# Side-chain replacements in a minibinder against a DUF7718 protein

The starting design is a 91-residue minibinder that lays its first helix, two strands and nearby loops against a bacterial DUF7718 domain-containing protein.

Target sequence: MTEKQYLILLDIDARKRHWHSTEARKVTKFVVQLEVRTGGTWKEVIRYDCAHDYAHKDCYDINGQCRKINLYIDYGAALTLADDDINENWEIYKEKFLKGEFP

Starting design: NTPMTRDEFKAIVAEMVEEMLGADKVAPVLEELDAALAKIPKGGDLRVTIHKEDDPDDDDYFAVRVEEDGSLVTLPDDGSGYTDATIRVPN

Predicted complex (target, then binder):
Amino acid sequence: MTEKQYLILLDIDARKRHWHSTEARKVTKFVVQLEVRTGGTWKEVIRYDCAHDYAHKDCYDINGQCRKINLYIDYGAALTLADDDINENWEIYKEKFLKGEFP
Amino acid sequence: NTPMTRDEFKAIVAEMVEEMLGADKVAPVLEELDAALAKIPKGGDLRVTIHKEDDPDDDDYFAVRVEEDGSLVTLPDDGSGYTDATIRVPN
Repeated sequence: MTEKQYLILLDIDARKRHWHSTEARKVTKFVVQLEVRTGGTWKEVIRYDCAHDYAHKDCYDINGQCRKINLYIDYGAALTLADDDINENWEIYKEKFLKGEFP
Repeated sequence: NTPMTRDEFKAIVAEMVEEMLGADKVAPVLEELDAALAKIPKGGDLRVTIHKEDDPDDDDYFAVRVEEDGSLVTLPDDGSGYTDATIRVPN
């Protein structure tokens, strides 16, 4: 089993969290998450993970309410999608979140 | 994107290092970060990798441009032309 985790600073108030584990060259668990700093703390905005044994994307509003989107793809593909989605779209997601909308 | 002072950037890095690596790693990482920033001319781009010694694939990293006024702006970490600095941290 191999784990990799890191944080990427996207802006002074935005960061991407990345964690995954690999066994036999396959992704077995992962989290990729956009976090935004507001009100003195870091808030979850978008979270991709494999809780409950399937890949999904969770979208949070500023009150912590969650809309979940199931991803019907393998974990390796989901991990890549998650990294790309957040890298490309984090500014839009942050803007919506701070306005009180779902990203 | 948003310009930061060096103190603001260092506070962000300190928080990240404490969260990921522990409080005892903060001072040595910040010392090496200061040394790396001191070598970058204004208008230059720095990519910093924080490498955990026992994980060959572990890369915590940031890329910043040093602006003419000395402030720092984040950059994508997938660019080119950066000066690279690796800060090695024992587990």

The binder's first helix covers target Leu7, Leu9 and Ile12 with nonpolar side chains, and its Glu15 and Glu19 form salt bridges with target arginines. Its second and third strands meet the target strand between Tyr6 and Asp11.

All structures here are modelled, and every binding outcome is a prediction drawn from them, not a measurement. Each step is compared with the template, the best design so far.

## Step 1: F9L/D59A

Binder Phe9, in the first helix, rests on target Leu9. Binder Asp59, in the second strand, only grazes target Lys4 and Tyr6. How does F9L/D59A affect the favourability of binding?

Result: Predicted favourability rises sharply, and this variant becomes the template. Binder Ala59 forms backbone hydrogen bonds with target Gln5 and Leu7, while binder Leu9 hardly reaches target Leu9. Binder Asp57 also pairs with target Gln5, and binder Asp77 reaches target Lys16 and Asn87, although binder Asp60 loses a hydrogen bond. Better strand pairing may explain the gain, but neither replacement is tested alone.

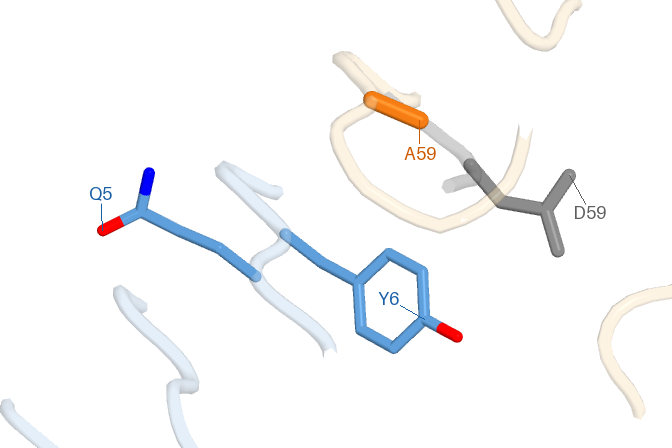
D59A near target Gln5 and Tyr6, with the old binder laid onto the new pose, the old side chain gray, the new one orange and target residues blue. The close-ups each come from a single predicted structure, whose polar contacts are dashed; the discussion ignores those that don't recur across predictions.

## Step 2: E15M/Y61I

In the helix, binder Glu15 forms a salt bridge with target Arg37 and a hydrogen bond with target Trp42. In the second strand, binder Tyr61 pairs with the target backbone at Leu7 and Leu9 and touches Ile8 between them. Does E15M/Y61I make the binder stickier?

Result: No, it is predicted to be far less sticky, and the pose changes. Met15 touches target Ile12 and Arg37 without the polar bonds, while Ile61 meets target Tyr6 and keeps only the Leu7 pairing. Either loss could contribute.

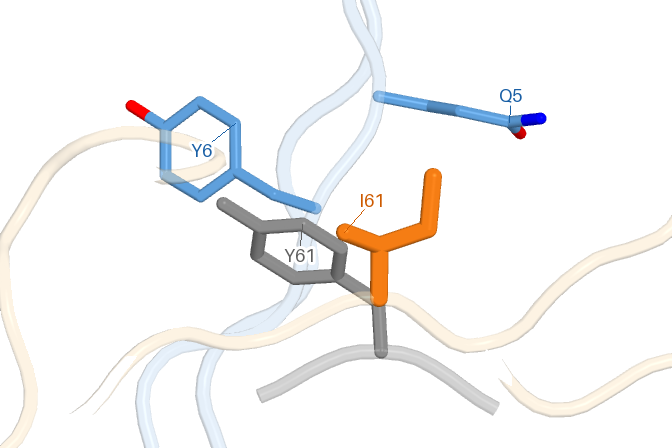
Y61I near target Gln5 and Tyr6, with the old binder laid onto the new pose.

## Step 3: T74Y

Binder Thr74, in the third strand, lies against target Leu9, Leu10 and Asp11 and hydrogen-bonds to the Leu10 backbone. Is T74Y likely to gain or lose affinity?

Result: It is predicted to lose affinity. Tyr74 keeps those neighbours but lacks the hydrogen bond, and binder Asp57 and Ala59 lose their backbone pairing. The large ring probably fits poorly where threonine holds a hydroxyl close to the strand.

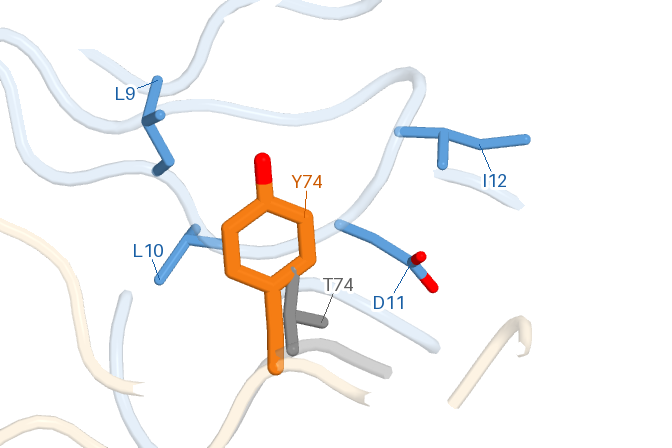
T74Y with target Leu9, Leu10, Asp11 and Ile12.

## Step 4: M16Y/E19Y

In the binder's helix, Met16 covers target Leu7 and Leu9, and Glu19 forms salt bridges with target Arg15 and Arg17. Does M16Y/E19Y improve binding?

Result: No, predicted binding is much worse, and the binder cannot be placed reliably. Tyrosine lacks glutamate's charge, and a ring at position 16 may crowd the leucines, but these effects cannot be separated.

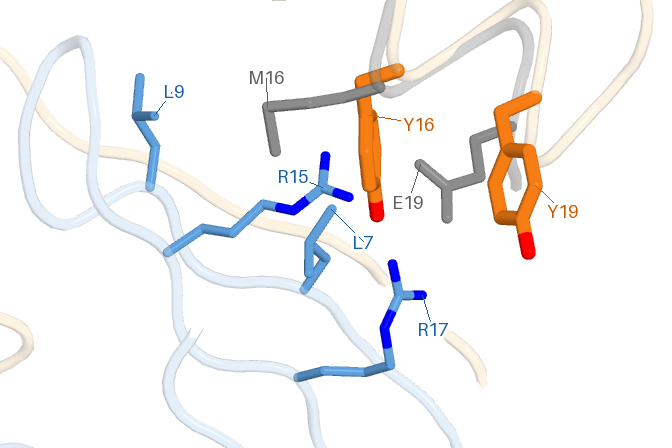
M16Y/E19Y with target Leu7, Leu9, Arg15 and Arg17.

## Step 5: N1H

Asn1, in the binder's opening loop, hydrogen-bonds to the backbone of target Leu10 and touches target Asp11. If N1H is introduced, does binding go down?

Result: No, predicted binding holds about steady, and the template stays. His1 keeps the Asp11 contact and meets target Trp90, which may offset the lost hydrogen bond.

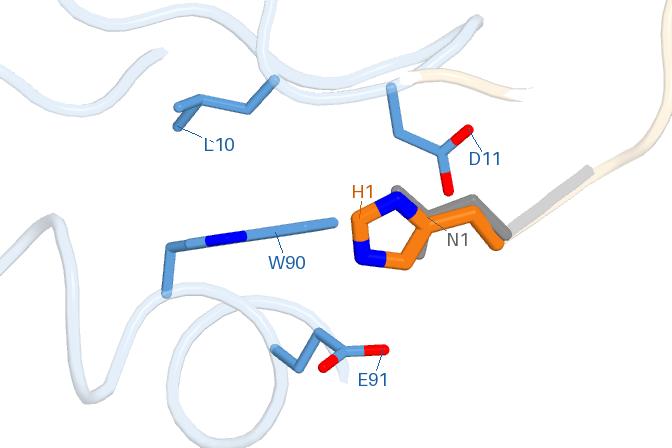
N1H with target Leu10, Asp11, Trp90 and Glu91.

## Step 6: E15W/D57L

Binder Glu15 bonds with target Arg37 and Trp42. Binder Asp57, in a loop, touches target Lys4 and pairs with the backbone of target Gln5. What is the expected effect of E15W/D57L?

Result: It is expected to diminish binding greatly, and no dependable bound arrangement emerges. Removing acidic side chains near positive target residues is a plausible cause, though neither replacement is isolated.

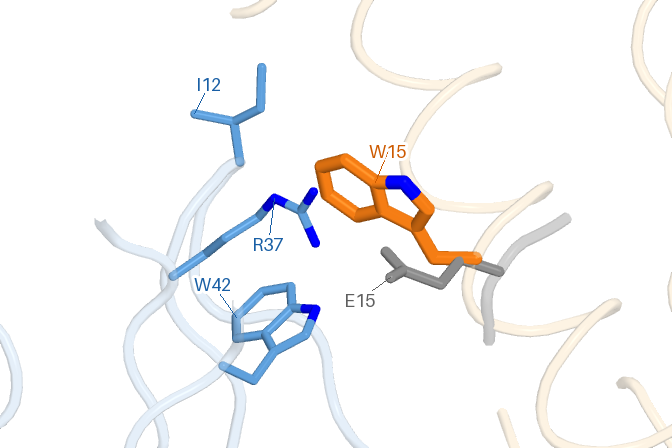
E15W with target Ile12, Arg37 and Trp42.

## Step 7: I12V/M16A

In the helix, binder Ile12 contacts target Leu9 and Ile12, while binder Met16 covers target Leu7 and Leu9. How does I12V/M16A affect the favourability of binding?

Result: Computed favourability falls steeply, leaving the binder's placement uncertain. Both side chains shrink, which probably leaves the target's nonpolar patch poorly covered.

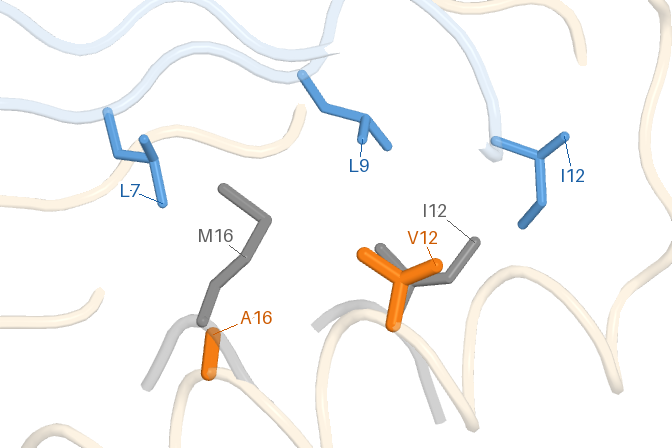
I12V/M16A with target Leu7, Leu9 and Ile12.

## Step 8: M20W

Binder Met20, further along the helix, sits against target Gln5, Tyr6 and Leu7. Does M20W make the binder stickier?

Result: No, it is modelled as far less sticky. Trp20 finds no consistent partner, binder Glu19 loses both salt bridges, and binder Met16 leaves target Leu9, although binder Glu8 reaches target Ile12. The bulky ring seems to shift the helix.

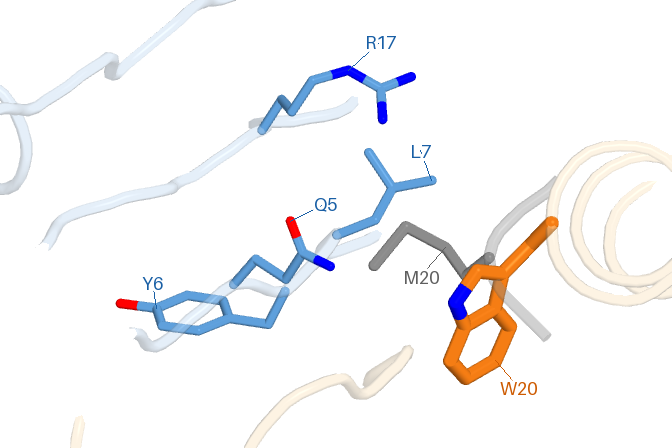
M20W with target Gln5, Tyr6, Leu7 and Arg17.

## Step 9: N1Y/Y61F

Binder Asn1 engages target Leu10 and Asp11, while binder Tyr61 pairs with the target strand and touches its Ile8. Is N1Y/Y61F likely to gain or lose affinity?

Result: A large loss is predicted. Tyr1 trades its partners for target Trp90, while Phe61 keeps its contacts and adds target Tyr6. Binder Met16 loses target Leu9, and binder Asp77 loses target Lys16 and Asn87. These scattered losses may add up, but cannot be assigned to one replacement.

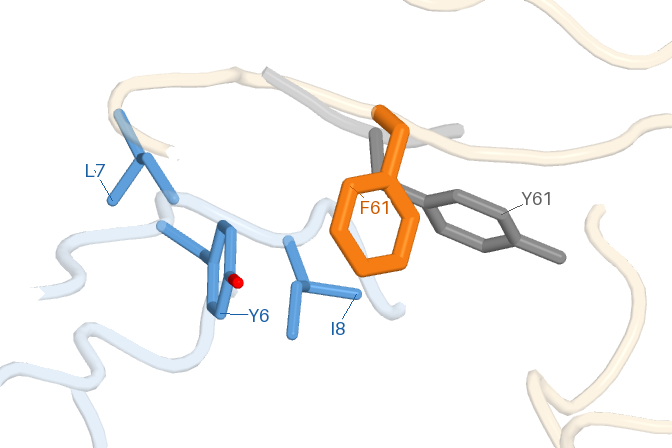
Y61F with target Tyr6, Leu7 and Ile8.

## Step 10: E15M/A59K

Binder Glu15 bonds with target Arg37 and Trp42, and binder Ala59 pairs with target Gln5 and Leu7. Does E15M/A59K improve binding?

Result: No, predicted binding is far worse, with no trustworthy pose. Every variant lacking Glu15 so far fares badly, suggesting that its charge matters, although each carries a second replacement.

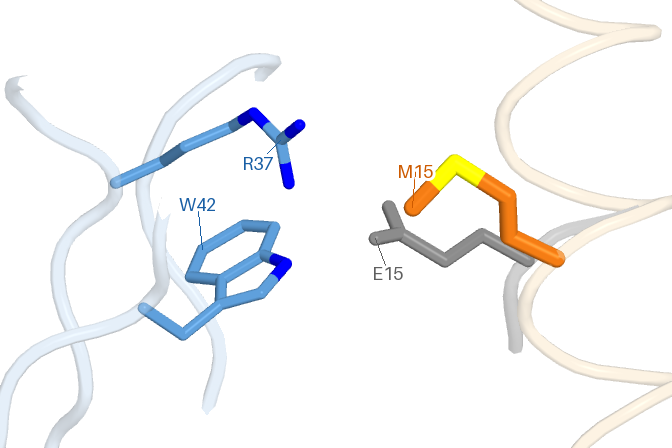
E15M near target Arg37 and Trp42, with the variant laid onto the earlier design's pose.

## Step 11: T74R

Binder Thr74 sits against target Leu9 through Asp11, bonded to the Leu10 backbone. If T74R is introduced, does binding go down?

Result: Yes, predicted binding drops sharply, and the bound geometry is uncertain. As with tyrosine, the likely problem is a large side chain in a space suited to a small one.

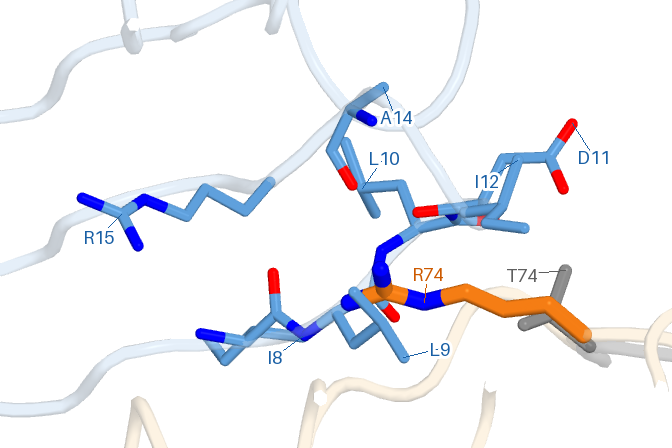
T74R near target Leu9, Leu10, Asp11 and Arg15, with the variant laid onto the earlier design's pose.

## Step 12: M16W/D77S

Binder Met16 covers target Leu7 and Leu9. Binder Asp77, in a loop, touches target Ile8 and Asn87 and forms a salt bridge with target Lys16. What is the expected effect of M16W/D77S?

Result: It is expected to weaken binding greatly. Trp16 contacts target Leu7, Ile8 and Leu9, Ser77 makes no lasting contact, and binder Asp57 and Ala59 lose their pairing as binder Asp58 engages target Lys4 and Gln5. Tryptophan's bulk may disturb the strand alignment, though serine could contribute.

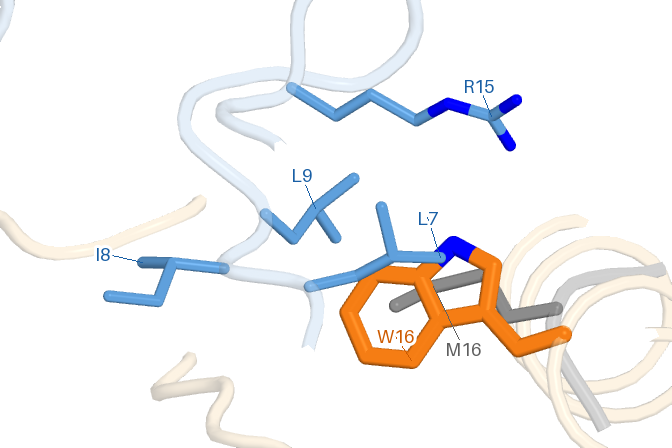
M16W with target Leu7, Ile8, Leu9 and Arg15.

## Step 13: Y61L

Binder Tyr61 touches target Ile8 and pairs with target Leu7 and Leu9. How does Y61L affect the favourability of binding?

Result: Predicted favourability goes up, and this variant becomes the template. Leu61 keeps the pairing and contacts both target Tyr6 and Ile8. Phenylalanine reaches both in step 9 too, so the benefit may lie in the easier fit of a non-aromatic chain.

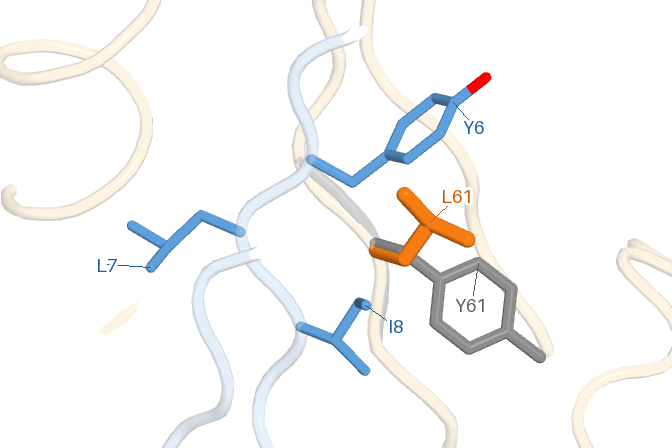
Y61L with target Tyr6, Leu7 and Ile8.

## Step 14: L61K

Binder Leu61 lies against target Tyr6 and Ile8 while its backbone pairs with the target strand. Does L61K make the binder stickier?

Result: No, it is predicted to be about equally sticky, so leucine stays. Lys61 makes the same contacts, its hydrocarbon stem presumably standing in for leucine.

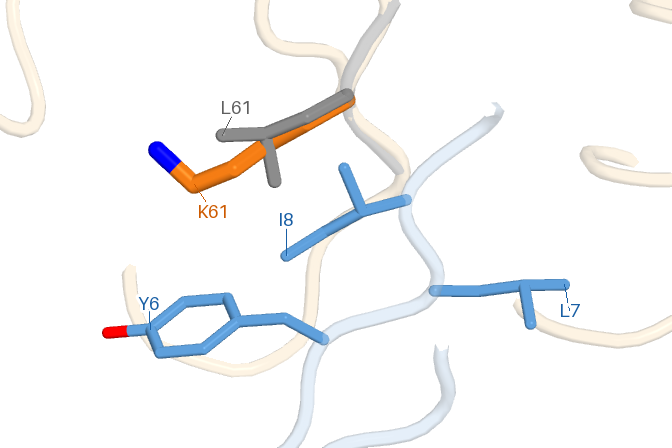
L61K with target Tyr6, Leu7 and Ile8.

## Step 15: D60V/D77V

Binder Asp60, in the second strand, only brushes target Leu7. Binder Asp77 contacts target Ile8 and Asn87 and bridges to target Lys16. Is D60V/D77V likely to gain or lose affinity?

Result: It is predicted to gain affinity and becomes the template. Val60 remains marginal to the interface, and Val77 keeps only target Ile8. The contacts at these positions do not explain the gain, though valine's preference for strands might help at position 60.

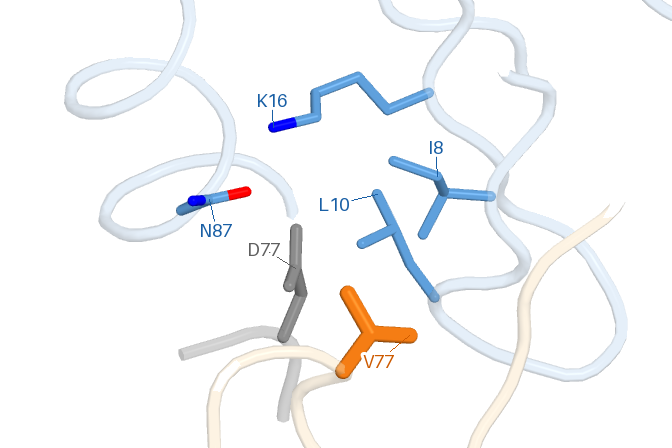
D77V with target Ile8, Leu10, Lys16 and Asn87.

## Step 16: E8Q

Binder Glu8, in the first helix, makes only glancing contact with target Ile12. Does E8Q improve binding?

Result: No, predicted binding stays about the same, and the template is kept. Gln8 is equally peripheral, so the charge here probably matters little.

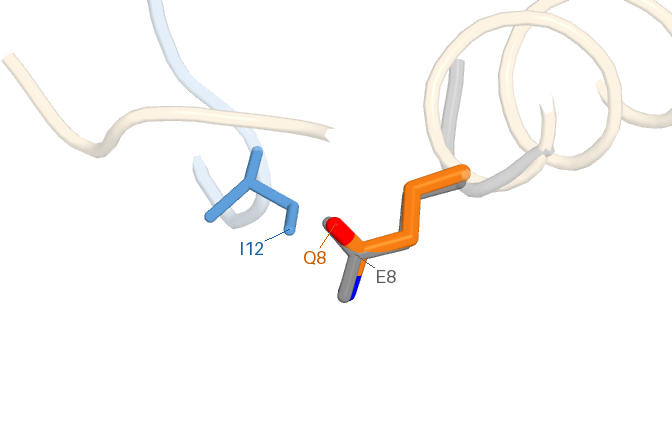
E8Q with target Ile12.

## What this target wants from a binder

The best design overall carries F9L/D59A/D60V/Y61L/D77V. Its interface is modelled with confidence, and it is predicted to bind far better than the start.

Final design: NTPMTRDELKAIVAEMVEEMLGADKVAPVLEELDAALAKIPKGGDLRVTIHKEDDPDDAVLFAVRVEEDGSLVTLPVDGSGYTDATIRVPN

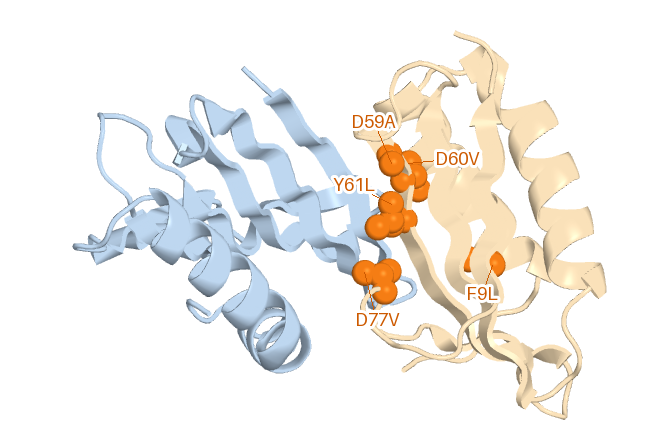
The final complex, with the target pale blue, the binder pale orange and side chains that differ from the start as orange spheres.

The predictions favour a binder strand that pairs with the target backbone at Gln5, Leu7 and Leu9, with alanine at binder position 59 and leucine or lysine at 61. Alongside it, they favour medium-sized nonpolar residues, binder Ile12, Met16 and Met20, over the patch around target Leu7 and Leu9.

The favoured polar anchors are binder Glu15 facing target Arg37 and Trp42, binder Glu19 facing target Arg15 and Arg17, and the small binder Thr74 bonded to target Leu10. Valines at binder positions 60 and 77 are favoured together, while histidine at 1 and glutamine at 8 are tolerated.

The predictions most directly disfavour bulky replacements at binder positions 20 and 74. Paired replacements also argue, less decisively, against rings or alanine at 16 and against removing either anchoring glutamate.